Side-chain recognition between a nanobody and a HicB family protein

The target, a HicB family protein from Candidatus Atribacteria bacterium HGW-Atribacteria-1: MKKEMIYIILTYMINKEDKMFFAHCPELDIASQGETVEEANNNLKDAVILYLDTIEELGTREEIFKKRNIKIYHYKPKPTSRKINMPKSYNNFPFITQQAMSIT

The starting nanobody, or binder: QVQLVESGGGLVQAGGSLRLSCTASGRNLDTFGIAWFRQAPGKEREFLATVDWGDGNTYYMDSVKGRFTISRDKGKNTVYLQMDSLKPEDTAVYYCTAREKGKKGSGYWGQGTQVTVSS

A model of the two together, with the target as the first chain:
Amino acid sequence: MKKEMIYIILTYMINKEDKMFFAHCPELDIASQGETVEEANNNLKDAVILYLDTIEELGTREEIFKKRNIKIYHYKPKPTSRKINMPKSYNNFPFITQQAMSIT
Amino acid sequence: QVQLVESGGGLVQAGGSLRLSCTASGRNLDTFGIAWFRQAPGKEREFLATVDWGDGNTYYMDSVKGRFTISRDKGKNTVYLQMDSLKPEDTAVYYCTAREKGKKGSGYWGQGTQVTVSS
């Protein structure tokens, strides 16, 4: 069995609203929340992974990527933002980062 | 192995509410995410919401914002989808699925429950 390494780039947008933090992945339109930036971000990552695994099982992943204009990379791409390092205190929102994600 | 059984579907008028249940059995679910999907006639299955069984955190699709709420009751091994302000376009078969975090492969699926919203 051959395993092809494929990647996508996803955007994680984190906003503070009142006493909560909200994370959003606009490419997939999935959101999460948390009491800290790190919690909101980690919750979003978990939700995205579960979603991607599910649509792969359903056989609809590539159709969804096409509809949402998500580019598939056959090498690990270098996104425009740096790898996420989430200190617990932020001064500016929205906090926006991009990450390459393996979807093999 | 996990078995999932959905219930609570039925016929409801637009503007009404329903609460769907997904009861799980078979094993400890602390490392699982439990999600609701739906499939309208002629369409692909659409993600709605996920709850992390272990910590109770929820995650949802913006398309149902403010109308649908996912929750869980560990004592009853059950995940709920509370659906309010229902519209005819919410008519679909609703499925729950359970998937262990960090593991690739097939998830567990229930049989689905039909929700029909009349105008």

The site combined a target strand, around Ile30 to Ser32, with a helical face running from Asn43 to Leu58. That face mixed nonpolar residues, such as Ala47 and Leu50, with the acidic Asp46, Asp53, Glu56 and Glu57. Residues are numbered sequentially along each chain, not by an antibody scheme. All structures and rankings were computed rather than measured, so any statement about binding is a prediction.

Trial 1. G33I added a side chain in the binder's CDR1, where Gly33 only grazed the target's Leu50. The variant ranked worse than the starting design. It had no reliable pose, so contacts could not explain the result, though a side chain branched beside the backbone may have fitted poorly.

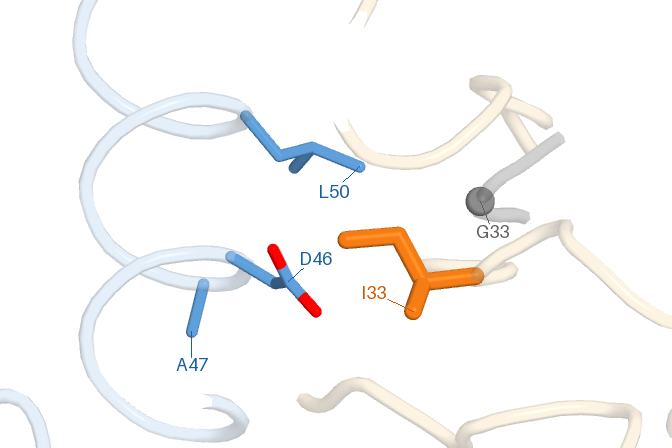
G33I near the target's Asp46, Ala47 and Leu50, with the old side chain gray, the new one orange and target residues blue. Dashes in these pictures mark polar contacts in a single prediction; the text goes by what most predictions agree on, which may be fewer bonds.

Trial 2. N57D altered the binder's Asn57, a CDR2 residue resting against the target's Asn43. This change also ranked worse, and the starting design remained the running best. No dependable pose emerged. Aspartate resembles asparagine in shape, so its negative charge beside an acidic surface was the likely difficulty.

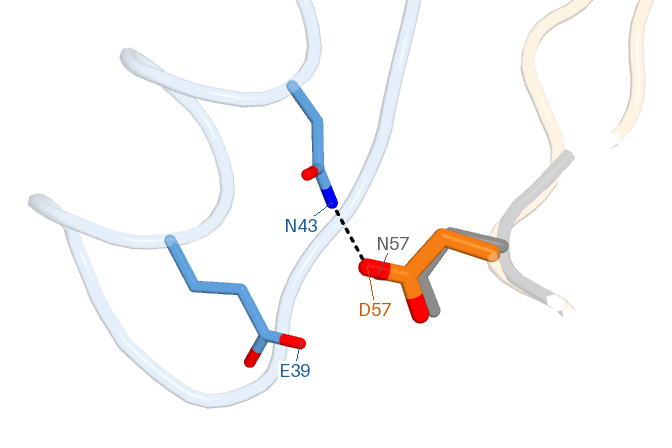
N57D beside the target's Glu39 and Asn43.

Trial 3. Y59H replaced the binder's Tyr59, which lay in CDR2 against the target's Ser32, Asn43 and Ala47. The design ranked better and became the running best. His59 kept those neighbors and added a hydrogen bond to Ser32, suggesting that a smaller polar side chain suited the junction of strand and helix.

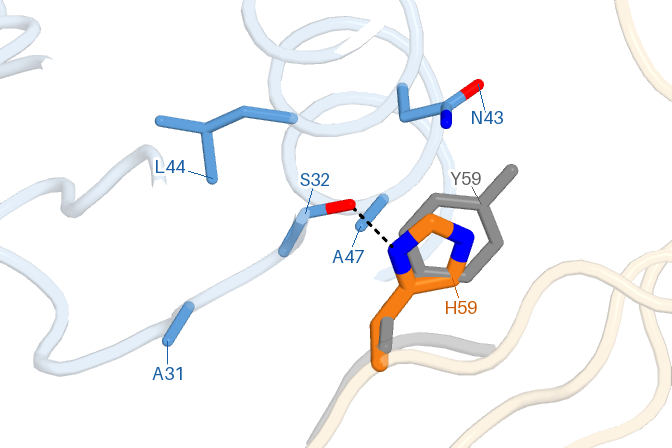
Y59H among the target's Ala31, Ser32, Asn43, Leu44 and Ala47.

Trial 4. G107N changed the binder's Gly107 in CDR3, whose backbone hydrogen-bonded to the target's Glu57. It ranked worse than the running best. Asn107 kept that bond, lay against Glu57 and bonded to the target's Thr54. However, the binder's Arg99 lost its own bond to Thr54 while gaining a salt bridge to Asp53, and the binder's Lys104 lost its links to the target's Glu56 and Thr104. The rearrangement probably cost more than it returned.

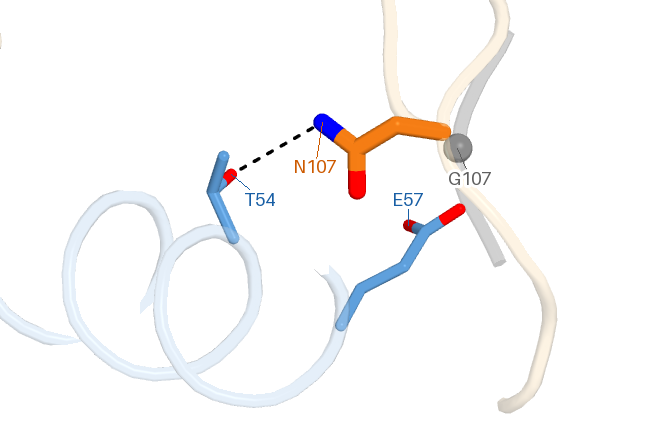
G107N with the target's Thr54 and Glu57.

Trial 5. G33L/N57V changed the binder's Gly33, at the margin of the target's Leu50, and Asn57, by then hydrogen-bonded to the target's Asn43. Together they ranked better, and both were carried forward. Leu33 reached the target's Asp46 and Leu50, while Val57 stayed against Asn43 without the hydrogen bond. The binder's Ala35 and Phe37 also met Leu50. Fuller nonpolar enclosure of that residue plausibly helped, but neither change was tested alone.

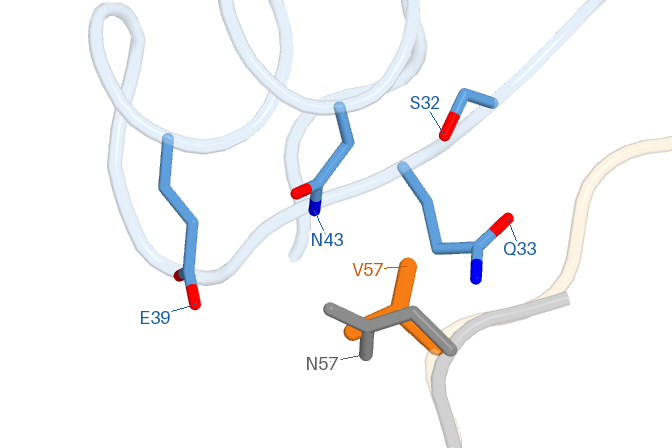
N57V near the target's Ser32, Gln33, Glu39 and Asn43.

Trial 6. L33I exchanged the binder's Leu33, in contact with the target's Asp46 and Leu50, for its isomer. The result ranked far worse. Ile33 touched the same residues, and only a contact between the binder's Asp62 and the target's Asp29 disappeared, which hardly explained so large a drop. As in trial 1, branching close to the backbone may have been unsuitable.

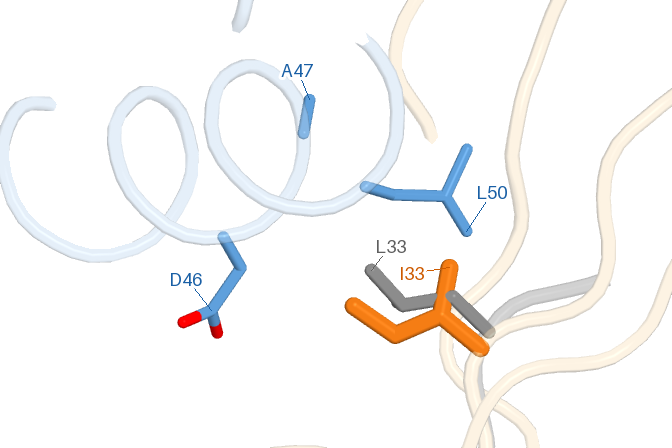
L33I against the target's Asp46, Ala47 and Leu50.

Trial 7. R99V/G107Y altered two positions in the binder's CDR3. Arg99 lay along the target's Leu50, Asp53 and Thr54 and formed a salt bridge with Glu57, which also bonded to the backbone of Gly107. The pair ranked far worse, and no credible pose was found. Lost charge pairing or crowding by tyrosine could have been responsible.

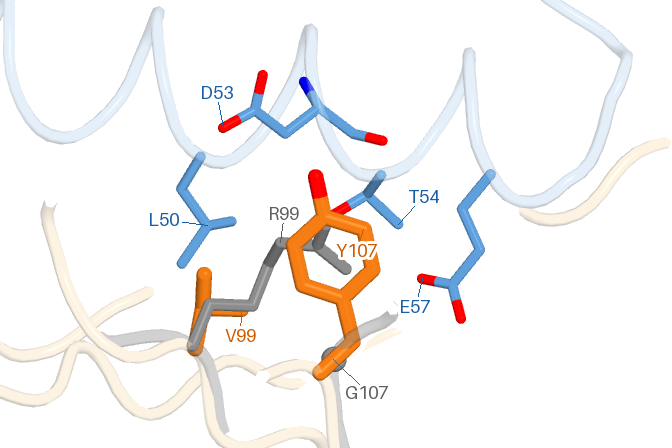
R99V/G107Y laid onto the earlier design's pose, with the target's Leu50, Asp53, Thr54 and Glu57.

Trial 8. L33N/V57T put polar groups in place of the binder's Leu33, next to the target's Asp46 and Leu50, and Val57, next to its Asn43. This variant ranked far worse than the running best. Its placement was uncertain. Weaker nonpolar contact was a plausible cause, though the two effects could not be separated.

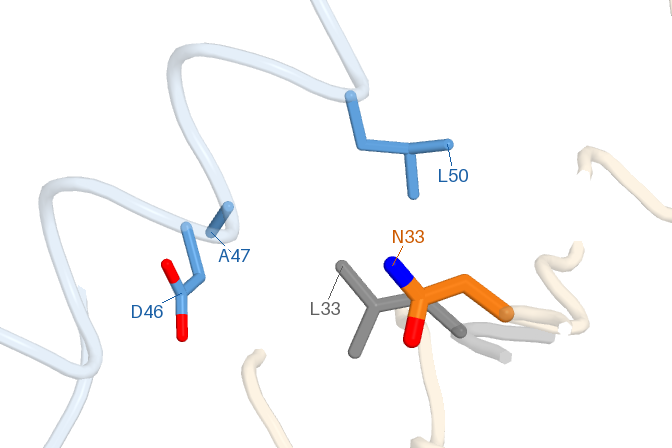
L33N near the target's Asp46, Ala47 and Leu50.

Trial 9. R99V alone shortened the binder's Arg99, which spanned the target's Leu50, Asp53 and Thr54 and paired with Glu57. The design ranked far worse, again without a trustworthy pose. This change was therefore damaging even without the tyrosine of trial 7, probably because valine offered neither reach nor positive charge.

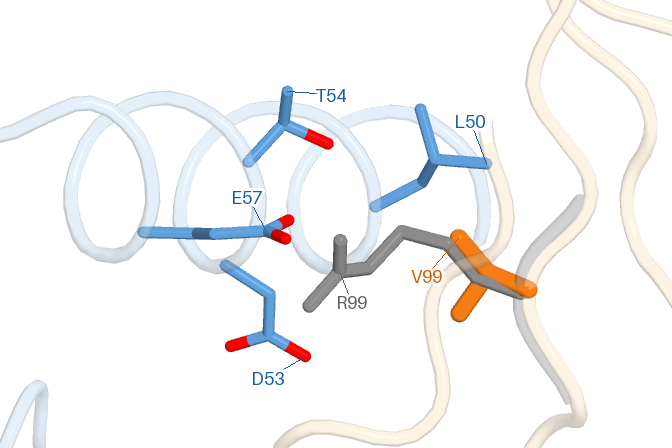
R99V laid onto the earlier design's pose, with the target's Leu50, Asp53, Thr54 and Glu57.

Trial 10. A35F enlarged the binder's Ala35, a CDR1 residue touching the target's Leu50. The larger residue ranked worse. Phe35 reached the target's Tyr51 as well as Leu50, and CDR3 gained polar links to Asp53. But the binder's Leu33 left Asp46, and its Phe37 traded Leu50 for the target's Leu58. The ring seemed to displace neighbors that already fitted well.

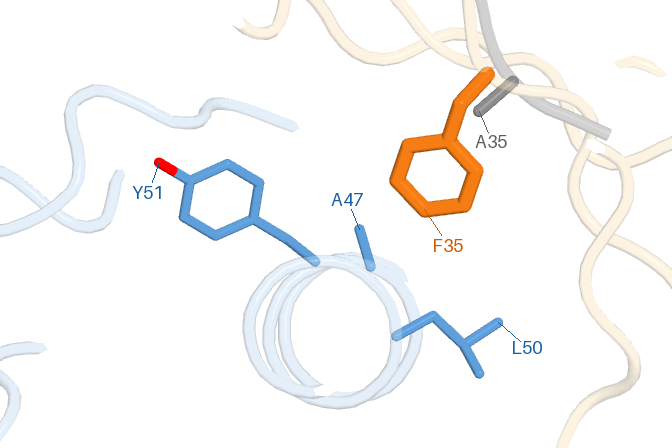
A35F beside the target's Ala47, Leu50 and Tyr51.

Trial 11. L33F put an aromatic ring where the binder's Leu33 met the target's Asp46 and Leu50. It ranked worse. Phe33 retained both contacts and the binder's Thr50 reached Leu50, but the binder's Ala35 and Phe37 lost touch with that leucine. The added bulk may have held them away.

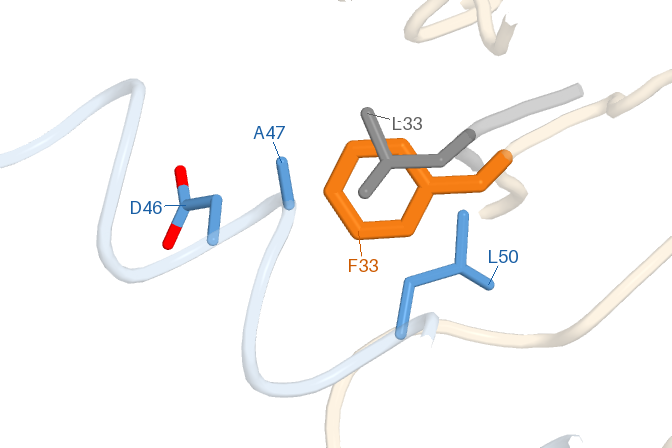
L33F with the target's Asp46, Ala47 and Leu50.

Trial 12. H59T shortened the binder's His59, which contacted the target's Ser32, Asn43 and Ala47 and hydrogen-bonded to Ser32 and the Asn43 backbone. This design ranked far better and became the running best. Thr59 gave up Asn43 but kept Ala47 and the Ser32 bond. The backbone of the binder's Thr58 now bonded to Ser32 too, while its Thr50 and Met61 reached the target's Ala47 and Ile30, respectively. The compact side chain probably let CDR2 settle closer to the strand.

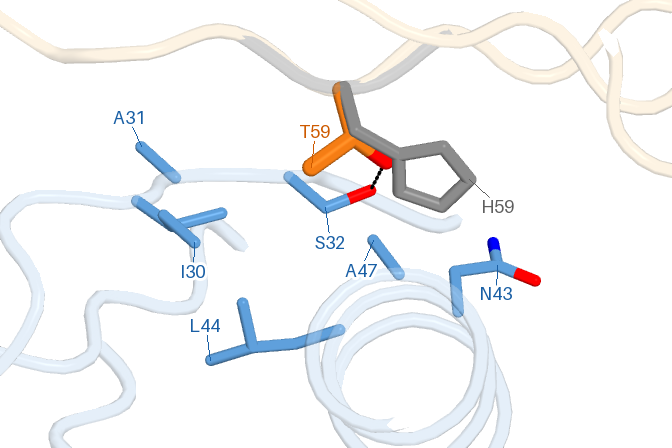
H59T among the target's Ile30, Ala31, Ser32, Asn43, Leu44 and Ala47.

Trial 13. R99S replaced the binder's Arg99, which lay across the target's Leu50 and Asp53, hydrogen-bonded to Thr54 and formed a salt bridge with Glu57. With serine, the design ranked far worse. Ser99 merely brushed Leu50, and the binder's Gly107 and Trp109 lost their bonds to Glu57, although its Thr58 gained one to the target's Gln33. Arginine apparently supported a whole polar network.

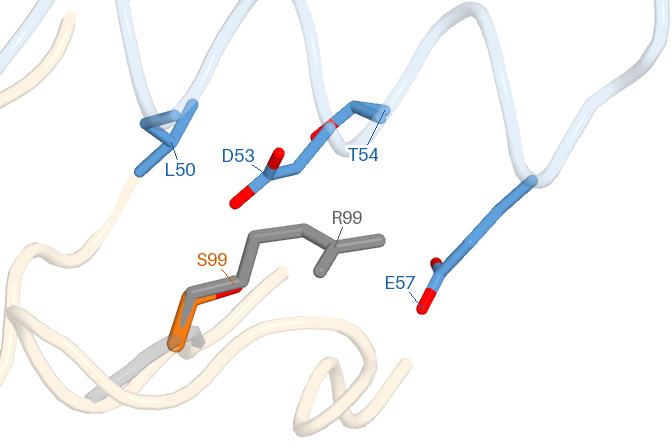
R99S facing the target's Leu50, Asp53, Thr54 and Glu57.

Trial 14. L33Y/T59Y substituted tyrosine for the binder's Leu33, against the target's Asp46 and Leu50, and Thr59, which bonded to Ser32 and touched Ala47. The combination ranked far worse and yielded no convincing pose. Crowding was a reasonable inference, since rings had fared less well at both positions, but neither change could be singled out.

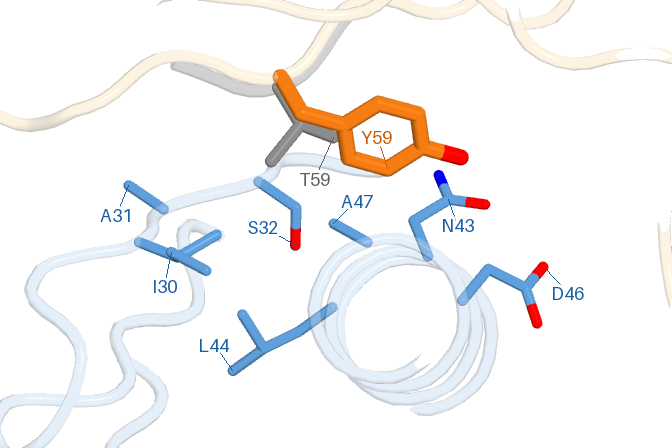
T59Y near the target's Ile30, Ala31, Ser32, Asn43, Leu44, Asp46 and Ala47.

Trial 15. T59Y/R99A changed the binder's Thr59, the partner of the target's Ser32 and Ala47, and Arg99, which stretched from the target's Leu50 to Glu57. These changes ranked far worse. The complex could not be modeled reliably, and either added bulk by the strand or the missing salt bridge might have contributed.

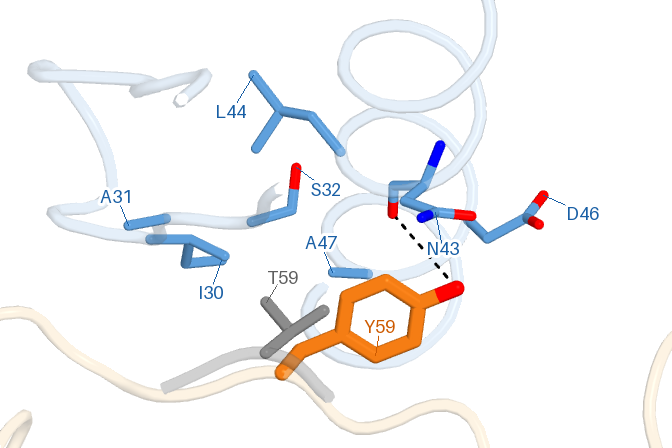
T59Y beside the target's Ile30, Ala31, Ser32, Asn43, Leu44, Asp46 and Ala47.

Trial 16. T58L/R99F replaced the binder's Thr58, whose backbone bonded to the target's Ser32 and Gln33, and Arg99, with its bonds to Thr54 and Glu57. The variant ranked far worse, and its pose was unresolved. Phenylalanine could not supply arginine's polar bonds, a likely penalty, while the effect of the binder's Leu58 remained unknown.

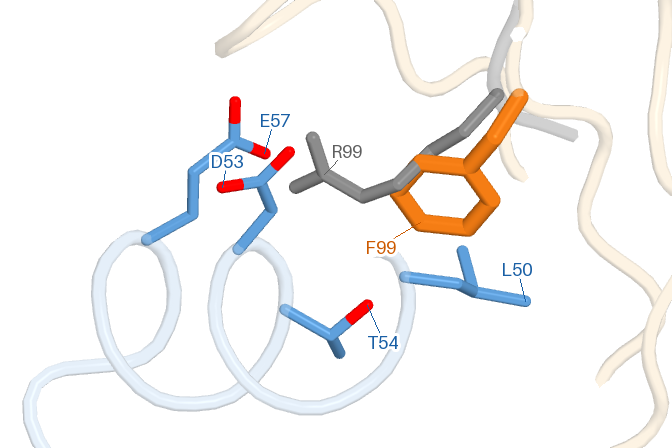
R99F with the target's Leu50, Asp53, Thr54 and Glu57.

The best design overall came from trial 12 and carried G33L/N57V/Y59T. It ranked far better than the start and had a confidently predicted interface.

Its sequence: QVQLVESGGGLVQAGGSLRLSCTASGRNLDTFLIAWFRQAPGKEREFLATVDWGDGVTTYMDSVKGRFTISRDKGKNTVYLQMDSLKPEDTAVYYCTAREKGKKGSGYWGQGTQVTVSS

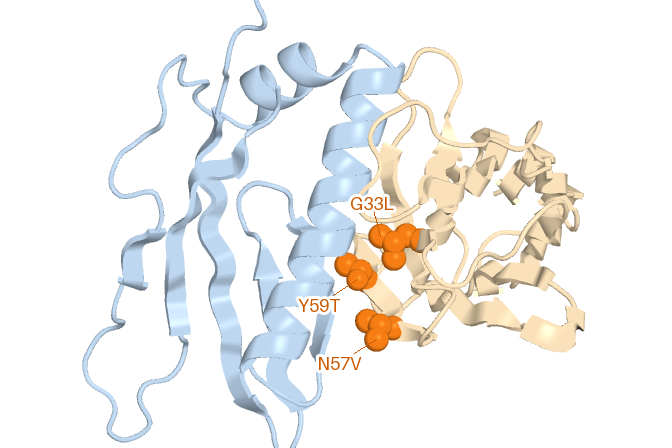
The final complex, with the target pale blue, the binder pale orange and side chains that differ from the start as orange spheres.

Along the target's strand, the predictions favored a small hydrogen-bonding residue at binder position 59, with threonine ahead of histidine and tyrosine. The backbones of the binder's Thr58, Tyr60 and Asp62 bonded along the same strand. Val57 suited the contact with the target's Asn43, though its benefit was never isolated.

Around the target's Leu50, the predictions favored a nonpolar cluster of the binder's Leu33, Ala35 and Phe37, with its framework Phe47 covering the target's Ile30 and Tyr51. Toward the acidic end of the helix, they favored the long, positive Arg99 and an unchanged Gly107, with the binder's Trp109 and Lys104 engaging Glu57 and Glu56, respectively. The binder changes to avoid, on these predictions, were isoleucine at 33, aromatic rings at 33, 35 or 59, negative charge at 57, and above all the loss of Arg99.